Researcher: The target is the helicase BlpT, with this sequence: MEDKELITNATQLLSELNKSFQSCKQGRADDIRLQELQNTTLQELKKAEKLNNSILIDLEKFYQRTSLLIGLGSLKLNDQARTAWRNYDKFHYEHVKHVLTLYGPVFGF

The starting nanobody, numbered sequentially along its chain, is: QLQLVESGGGLVQAGGSMRLSCAASRNIGKYVGGWHRQAPGKQRELVAKIFAWVTEYADSVKGRFTISRDNTKNTVYLQMNSLKVEDTAVYYCAAWDTGVNRLYWGQGTQVTVSS

Structure prediction before any mutation:
């Protein structure tokens, strides 16, 4: 997948998650946290002209932090938002996680 | 089907330390792992959760408890330091598969903190 295509696909998937999340968010603390993560990540993707380690790290941070918010009942998503998240999760595995595993050191937060 | 087995509970004096372990029947890398606890007469509450390198703790245990995982052993740990009588509870290991929206629980292990 070309760098521009990867950035476009990530942006589209995160935009769909953000759109579907609007229909089920309720202003709880974890809703605010997810909204901030989405805004920050989408802003970095909008500025990106090419795929580099900085963008890959931003996507990995988004993935880990969002997974933790969804897990163990802290964040309530409807079926549409869950579907959007599953679509991003598949993209992340295929195009982000694989690349980080091949080239990156262990990335801590 | 994921199976979770807790170990490491028991009796400990206030101020003491204890380490709980949660062995999973398969690789836990795709799960949000966590510990909950339930004291007599109370609702089960989240204590700590972990995914990859990101963690979250209940306010009542911050600075005293540490959650960690060892993916090579399929195990999630809870290190409990500076234990208080109010930490007395049954502690449950939990795992959440966000992809299929499935929650798994262990059987629980009793932790009793004596004064």
């Amino acid at each position: 997948m070309e760098d521009k295509e990867l950035i476009t696909n990530a942006t589209q998937l995160l935009s769909e998650l953000n759109k579907s999340f609007q229909s089920c968010k309720q202003g709880r603390a974890d809703d605010i946290r997810l909204q901030e993560l989405q805004n920050t990540t989408l802003q970095e993707l909008k500025k990106a002209e090419k795929l580099n380690n900085s963008i890959l790290i931003d996507l990995e941070k988004f993935y880990q932090r969002t997974s933790l918010l969804i897990g163990l009942g802290s964040l309530k998503l409807n079926d549409q938002a869950r579907t959007a998240w599953r679509n991003y999760d598949k993209f992340h595995y295929e195009h982000v996680k694989h690349v980080l595993t091949l080239y990156g050191p262990v990335f801590g937060f | 089907q994921l199976q979770l087995v807790e170990s490491g509970g028991g009796l400990v004096q206030a101020g003491g330390s204890m380490r709980l372990s949660c062995a999973a029947s398969r690789n836990i890398g795709k799960y949000v792992g966590g510990w909950h606890r339930q004291a007599p007469g109370k609702q089960r509450e989240l204590v700590a959760k972990i995914f990859a390198w990101v963690t979250e703790y209940a306010d009542s245990v911050k600075g005293r408890f540490t959650i960690s995982r060892d993916n090579t052993k399929n195990t999630v740990y809870l290190q409990m330091n500076s234990l208080k009588v109010e930490d007395t509870a049954v502690y449950y290991c939990a795992a959440w598969d966000t992809g299929v929206n499935r929650l798994y629980w262990g059987q629980g292990t009793q932790v009793t903190v004596s004064s």

Modeller: All structures and effects on binding discussed here are computed rather than measured.

Researcher: What does Ile50→Leu in the binder's CDR2 do?

Modeller: It is predicted to be severely damaging, so the starting design remains the current lead. Ile50 only grazes the target's Leu68, yet with leucine the nanobody has no reliable placement on the target. So faint a contact does not explain so large a loss.

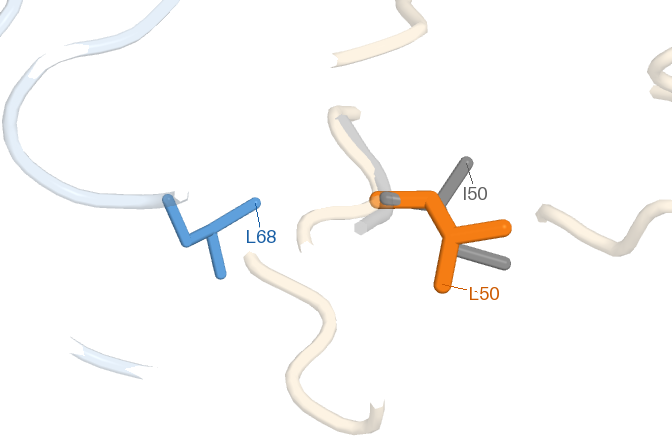
Ile50→Leu is overlaid on the earlier pose near target Leu68, with the old side chain gray, the new one orange and the target blue. The close-ups each come from a single predicted structure, whose polar contacts are dashed; the text goes by what most predictions agree on, which may be fewer bonds.

Researcher: What about Ala94→Leu in CDR3?

Modeller: This is also predicted to be highly damaging. The binder's Ala94 rests against target Leu72, whereas the leucine candidate has no dependable binding arrangement. A space that suits a methyl group may be too tight for a branched side chain.

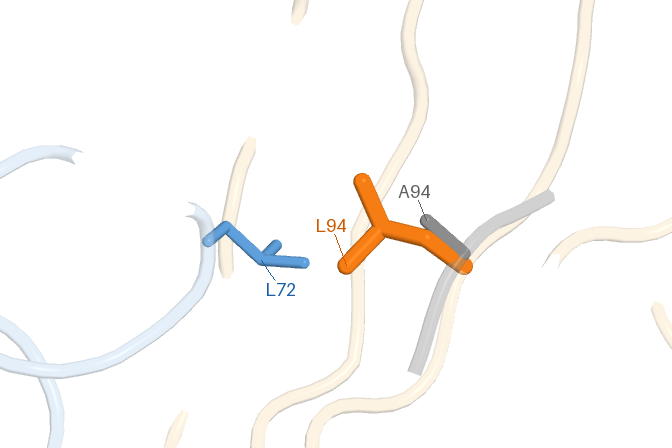
Ala94→Leu is superimposed on the earlier pose beside target Leu72.

Researcher: How does Lys49→Tyr in CDR2 fare?

Modeller: The prediction is that it is very damaging. The binder's Lys49 hydrogen-bonds to the backbone of target Leu68 and Gly71 and lies against Leu68 and Leu72. With tyrosine, no convincing complex emerges. Lysine's flexible chain can bring its amine to backbone carbonyls, a geometry that a rigid ring probably cannot reproduce.

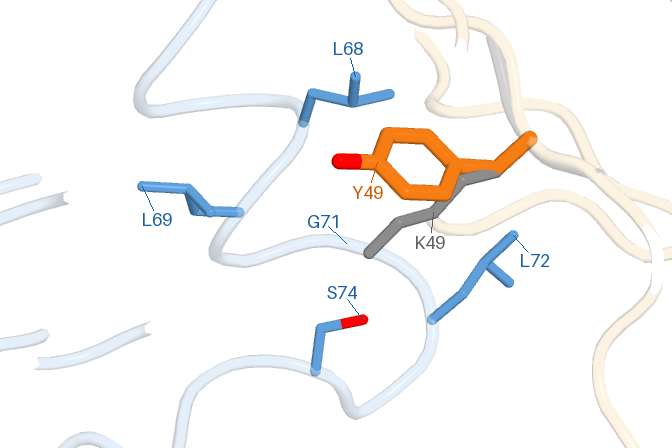
Lys49→Tyr is laid over the earlier pose with target Leu68, Leu69, Gly71, Leu72 and Ser74.

Researcher: And Ala94→Trp in CDR3?

Modeller: Tryptophan is predicted to be severely damaging too. Alanine's fit against target Leu72 gives way to an uncertain placement of the whole nanobody. Both bulky replacements behave alike, which suggests there is little spare room here.

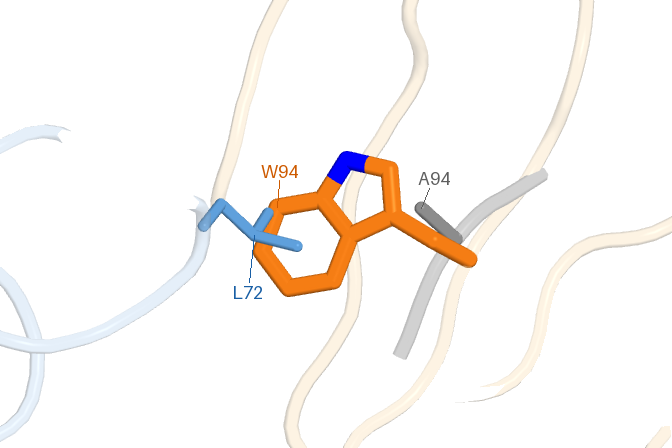
Ala94→Trp is overlaid on the earlier pose next to target Leu72.

Researcher: What happens with Lys30→Arg in CDR1 together with Asn101→Gln in CDR3?

Modeller: The pair is predicted to be strongly advantageous, and this candidate becomes the current lead. The binder's Lys30 has no lasting contact, while arginine forms a salt bridge with target Asp89 and leans on Tyr93. Binder Asn101 rests against target Arg82, and the longer glutamine hydrogen-bonds to that residue's backbone. Elsewhere, binder Trp53 meets target Phe109, and binder Trp96 replaces Thr98 against target Ile70. The new polar contacts plausibly drive the gain, but neither substitution can be credited alone.

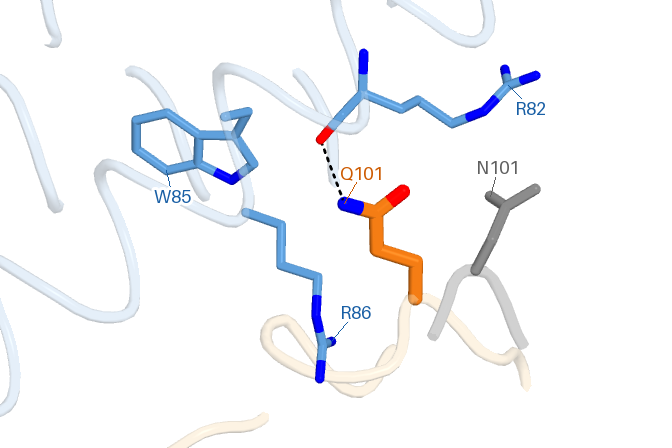
Asn101→Gln is shown with target Arg82, Trp85 and Arg86.

Researcher: On that background, what does Ala95→Ser in CDR3 do?

Modeller: It is predicted to be damaging and is not kept. The binder's Ala95 brushes target Leu72, and serine holds no consistent contact. Little is lost directly, so the hydroxyl may instead unsettle the base of the loop.

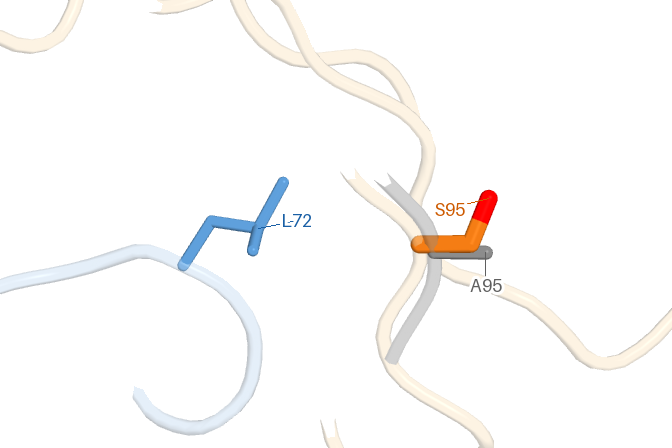
Ala95→Ser appears beside target Leu72.

Researcher: How about Leu103→Trp, also in CDR3?

Modeller: That substitution is predicted to be damaging, leaving the current lead in place. The binder's Leu103 hardly reaches target Leu72, while tryptophan sits against it. The added contact does not account for the loss, though the large ring might disturb neighbouring loop residues.

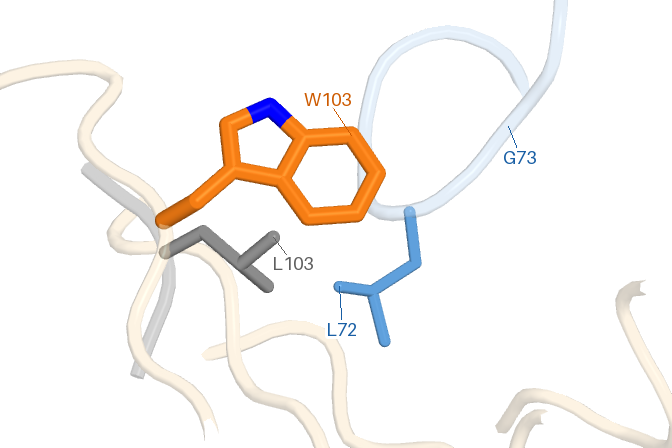
Leu103→Trp is drawn with target Leu72 and Gly73.

Researcher: What comes of Gly33→Met in CDR1?

Modeller: Methionine is predicted to be advantageous and joins the current lead. Old and new residues alike only skim target Leu72, and binder Trp96 loses its contact with target Ile70, so the interface offers no clear explanation. Replacing glycine may steady the nanobody's own structure.

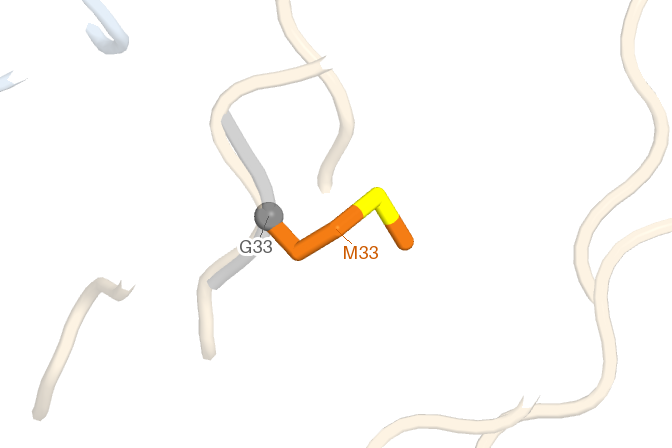
Gly33→Met is shown with no target residue near enough to draw.

Researcher: What if Arg30→Tyr in CDR1 is combined with Ala95→Met in CDR3?

Modeller: Together they are predicted to be damaging, and neither is carried forward. Arginine's salt bridge to target Asp89 and its contact with Tyr93 disappear. Tyrosine instead hydrogen-bonds to target Glu60 and touches Tyr63, Lys97, Leu100 and Phe109. Methionine, like alanine, merely grazes target Leu72. Binder Thr98 gains target Trp85, but target Gln64 loses its hydrogen bond to the binder's Trp53 backbone and its contact with binder Val54. The missing salt bridge may matter, although the two substitutions cannot be separated.

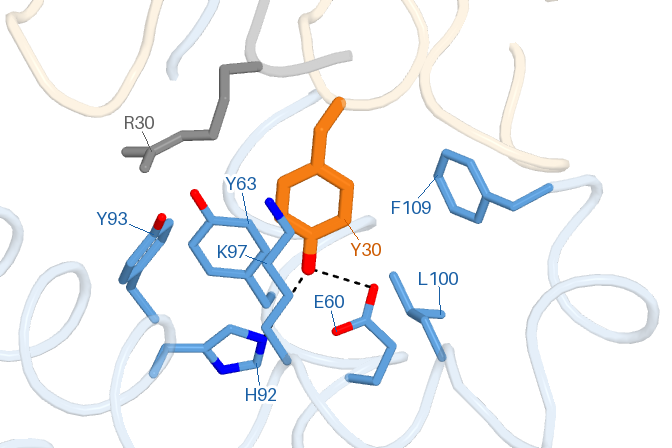
Arg30→Tyr is shown among target Glu60, Tyr63, His92, Tyr93, Lys97, Leu100 and Phe109.

Researcher: What is the effect of Trp53→Gly in CDR2?

Modeller: It is predicted to be tolerated, with essentially no change, and the current lead keeps tryptophan. The binder's Trp53 lies against target Gly108 and Phe109, and its backbone hydrogen-bonds to target Gln64. Glycine retains just a faint touch on Gln64, so the ring's contacts appear dispensable.

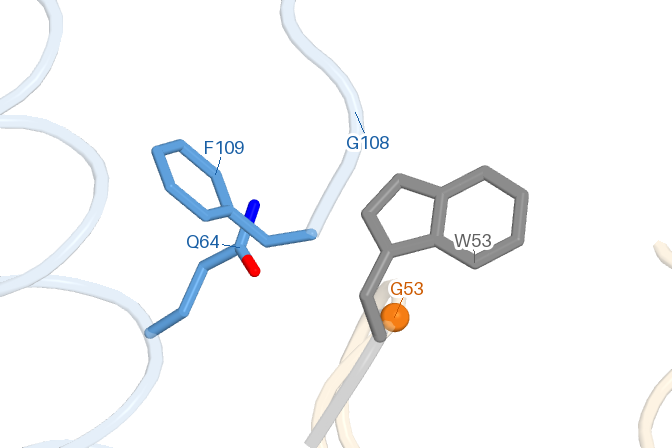
Trp53→Gly appears with target Gln64, Gly108 and Phe109.

Researcher: And Leu103→Thr in CDR3?

Modeller: This one is predicted to be advantageous, making it the current lead. Threonine, like leucine, scarcely meets target Leu72, but binder Trp96 regains its contact with target Ile70. Given the tryptophan result at binder position 103, a smaller, more polar residue may let the loop settle better.

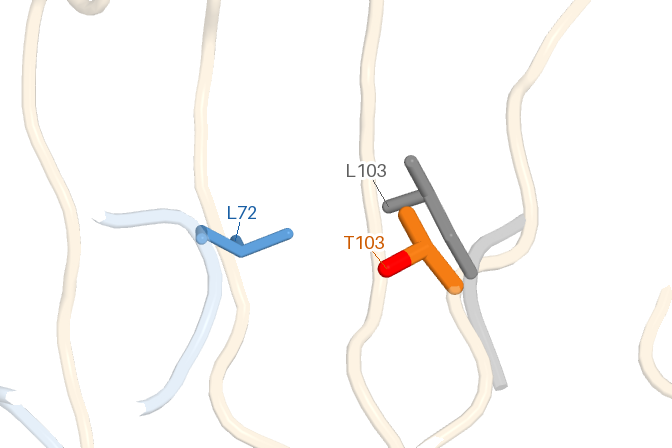
Leu103→Thr is drawn near target Leu72.

Researcher: How does a candidate with Val32→Thr in CDR1 and Phe51→Asp in CDR2 do?

Modeller: The combination is predicted to be severely damaging. The binder's Val32 nestles against target Ser67, Leu68, Gly71 and Leu72, while its Phe51 covers target Tyr63, Gln64 and Ser67. With both replaced, the nanobody cannot be placed reliably. Burying a hydroxyl and a charge where nonpolar groups fit is probably costly, though either change could dominate.

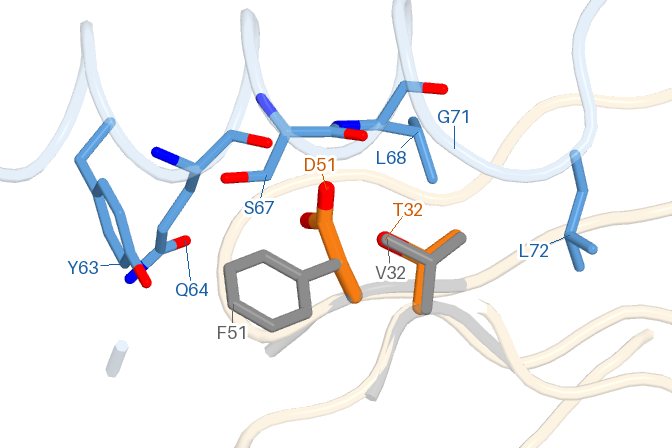
Val32→Thr and Phe51→Asp are overlaid on the earlier pose with target Tyr63, Gln64, Ser67, Leu68, Gly71 and Leu72.

Researcher: What about Val54→Leu in CDR2?

Modeller: Leucine is predicted to be tolerated without any real gain, so valine stays. Both touch target Gln64, but leucine trades target Leu68 for Arg65, apparently an even exchange.

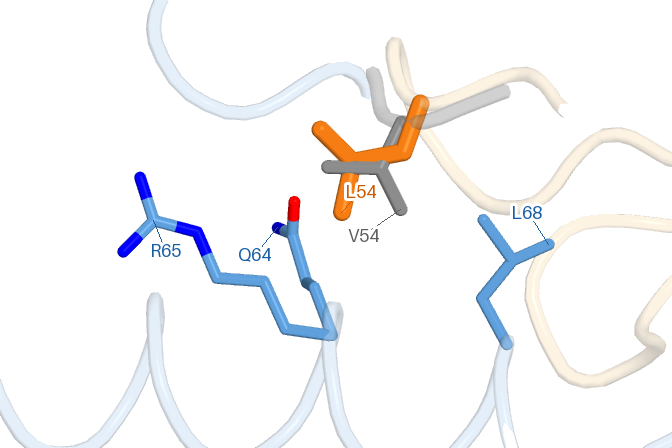
Val54→Leu is shown with target Gln64, Arg65 and Leu68.

Researcher: What does Trp53→Thr in the same loop give?

Modeller: It is predicted to be tolerated, about level with the current lead, and is not adopted. In that lead, binder Trp53 touches target Gly108 and hydrogen-bonds to its backbone. Threonine instead bonds to target Gln64 through both backbone and side chain. As with glycine, the position seems undemanding.

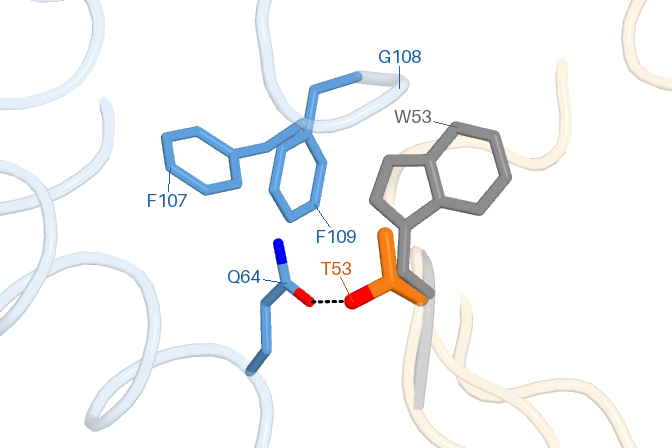
Trp53→Thr appears alongside target Gln64, Phe107, Gly108 and Phe109.

Researcher: How does Gln101→Ala in CDR3 turn out?

Modeller: Alanine is predicted to be damaging, so glutamine remains. The hydrogen bond to the backbone of target Arg82 is lost, leaving only a glancing contact with Arg86. This supports a role for a polar side chain long enough to reach that helix.

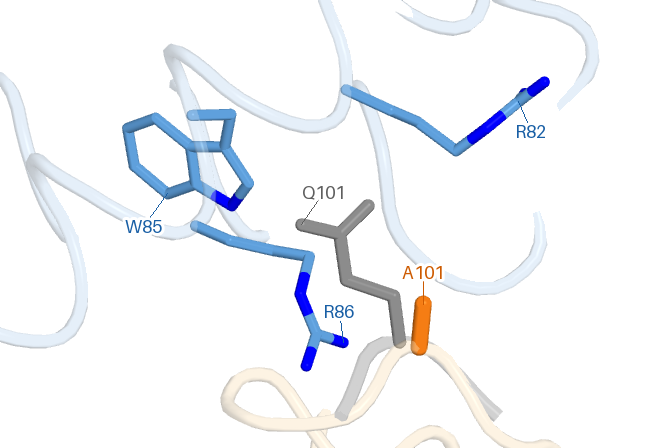
Gln101→Ala is drawn with target Arg82, Trp85 and Arg86.

Researcher: And Ile50→Gly in CDR2?

Modeller: Removing the side chain is predicted to be tolerated, with little difference, and isoleucine stays. Either residue only brushes target Leu68. The contacts do not explain why glycine is accepted here while leucine does so poorly in the starting design.

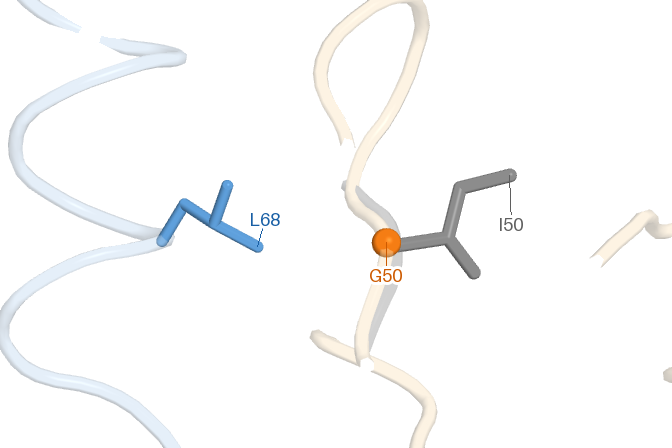
Ile50→Gly is shown near target Leu68.

Researcher: What happens with Val32→Ile in CDR1 plus Val100→Asp in CDR3?

Modeller: This pair is predicted to be highly damaging and is set aside. Isoleucine keeps valine's contacts with target Ser67, Leu68, Gly71 and Leu72. Binder Val100 grazes target Arg86, whereas aspartate finds no stable partner, and binder Gln101 gains packing against target Arg82. These shifts hardly explain the loss. Crowding by isoleucine or an unpaired charge on aspartate could be responsible.

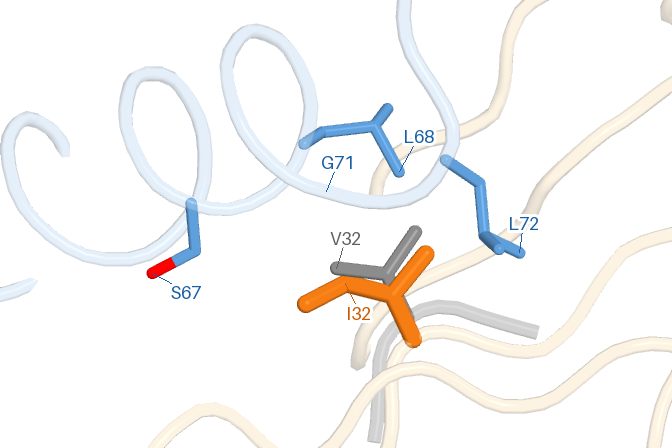
Val32→Ile appears with target Ser67, Leu68, Gly71 and Leu72.

Researcher: What about Gly99→Ala with Thr103→Ser, both in CDR3?

Modeller: They are predicted to be tolerated but bring no improvement, so the current lead stands. Binder position 99 still only skims target Arg86 and Asp89, and position 103 stays marginal to target Leu72. Exchanging one small residue for another seems to matter little in this pair.

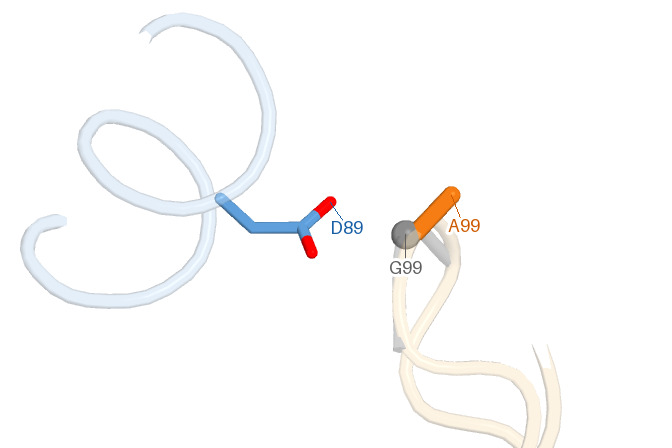
Gly99→Ala is drawn beside target Asp89.

Researcher: Which design is best overall?

Modeller: It is the one carrying Lys30→Arg, Gly33→Met, Asn101→Gln and Leu103→Thr. Together these are predicted to be strongly advantageous over the start, and the interface is modelled with confidence. Its sequence is: QLQLVESGGGLVQAGGSMRLSCAASRNIGRYVMGWHRQAPGKQRELVAKIFAWVTEYADSVKGRFTISRDNTKNTVYLQMNSLKVEDTAVYYCAAWDTGVQRTYWGQGTQVTVSS

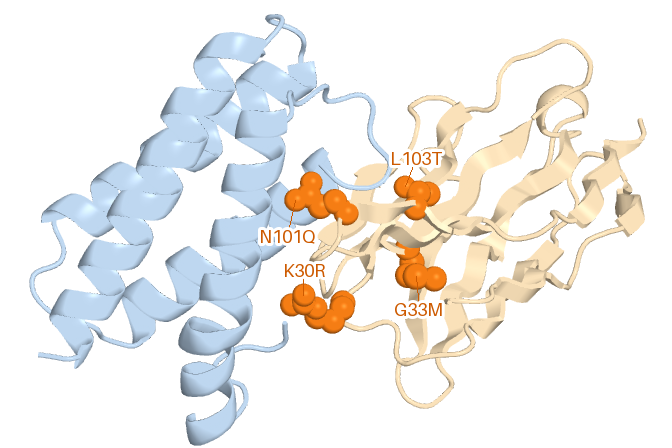
The whole final complex shows the target in pale blue and the binder in pale orange, with side chains that differ from the start as orange spheres.

Researcher: What does this target want from a binder?

Modeller: The predictions favor a close, largely nonpolar fit along the target stretch from Tyr63 to Leu72, supplied by the binder's Val32, His36, Phe51, Ala94 and Trp96. They favor long polar side chains around it: binder Lys49 reaching the backbone of target Leu68 and Gly71, binder Gln101 reaching that of target Arg82, and probably binder Arg30 pairing with target Asp89. Away from close contact, the binder does better with methionine than glycine at 33 and with a small polar residue at 103, while 53 and 54 allow some variety.

The changes to avoid in the binder are bulk at 94 or 103, tyrosine at 49, leucine at 50, serine at 95 and alanine at 101. Replacing Val32, or placing aspartate at 51 or 100, also looks risky, although that evidence comes only from paired substitutions.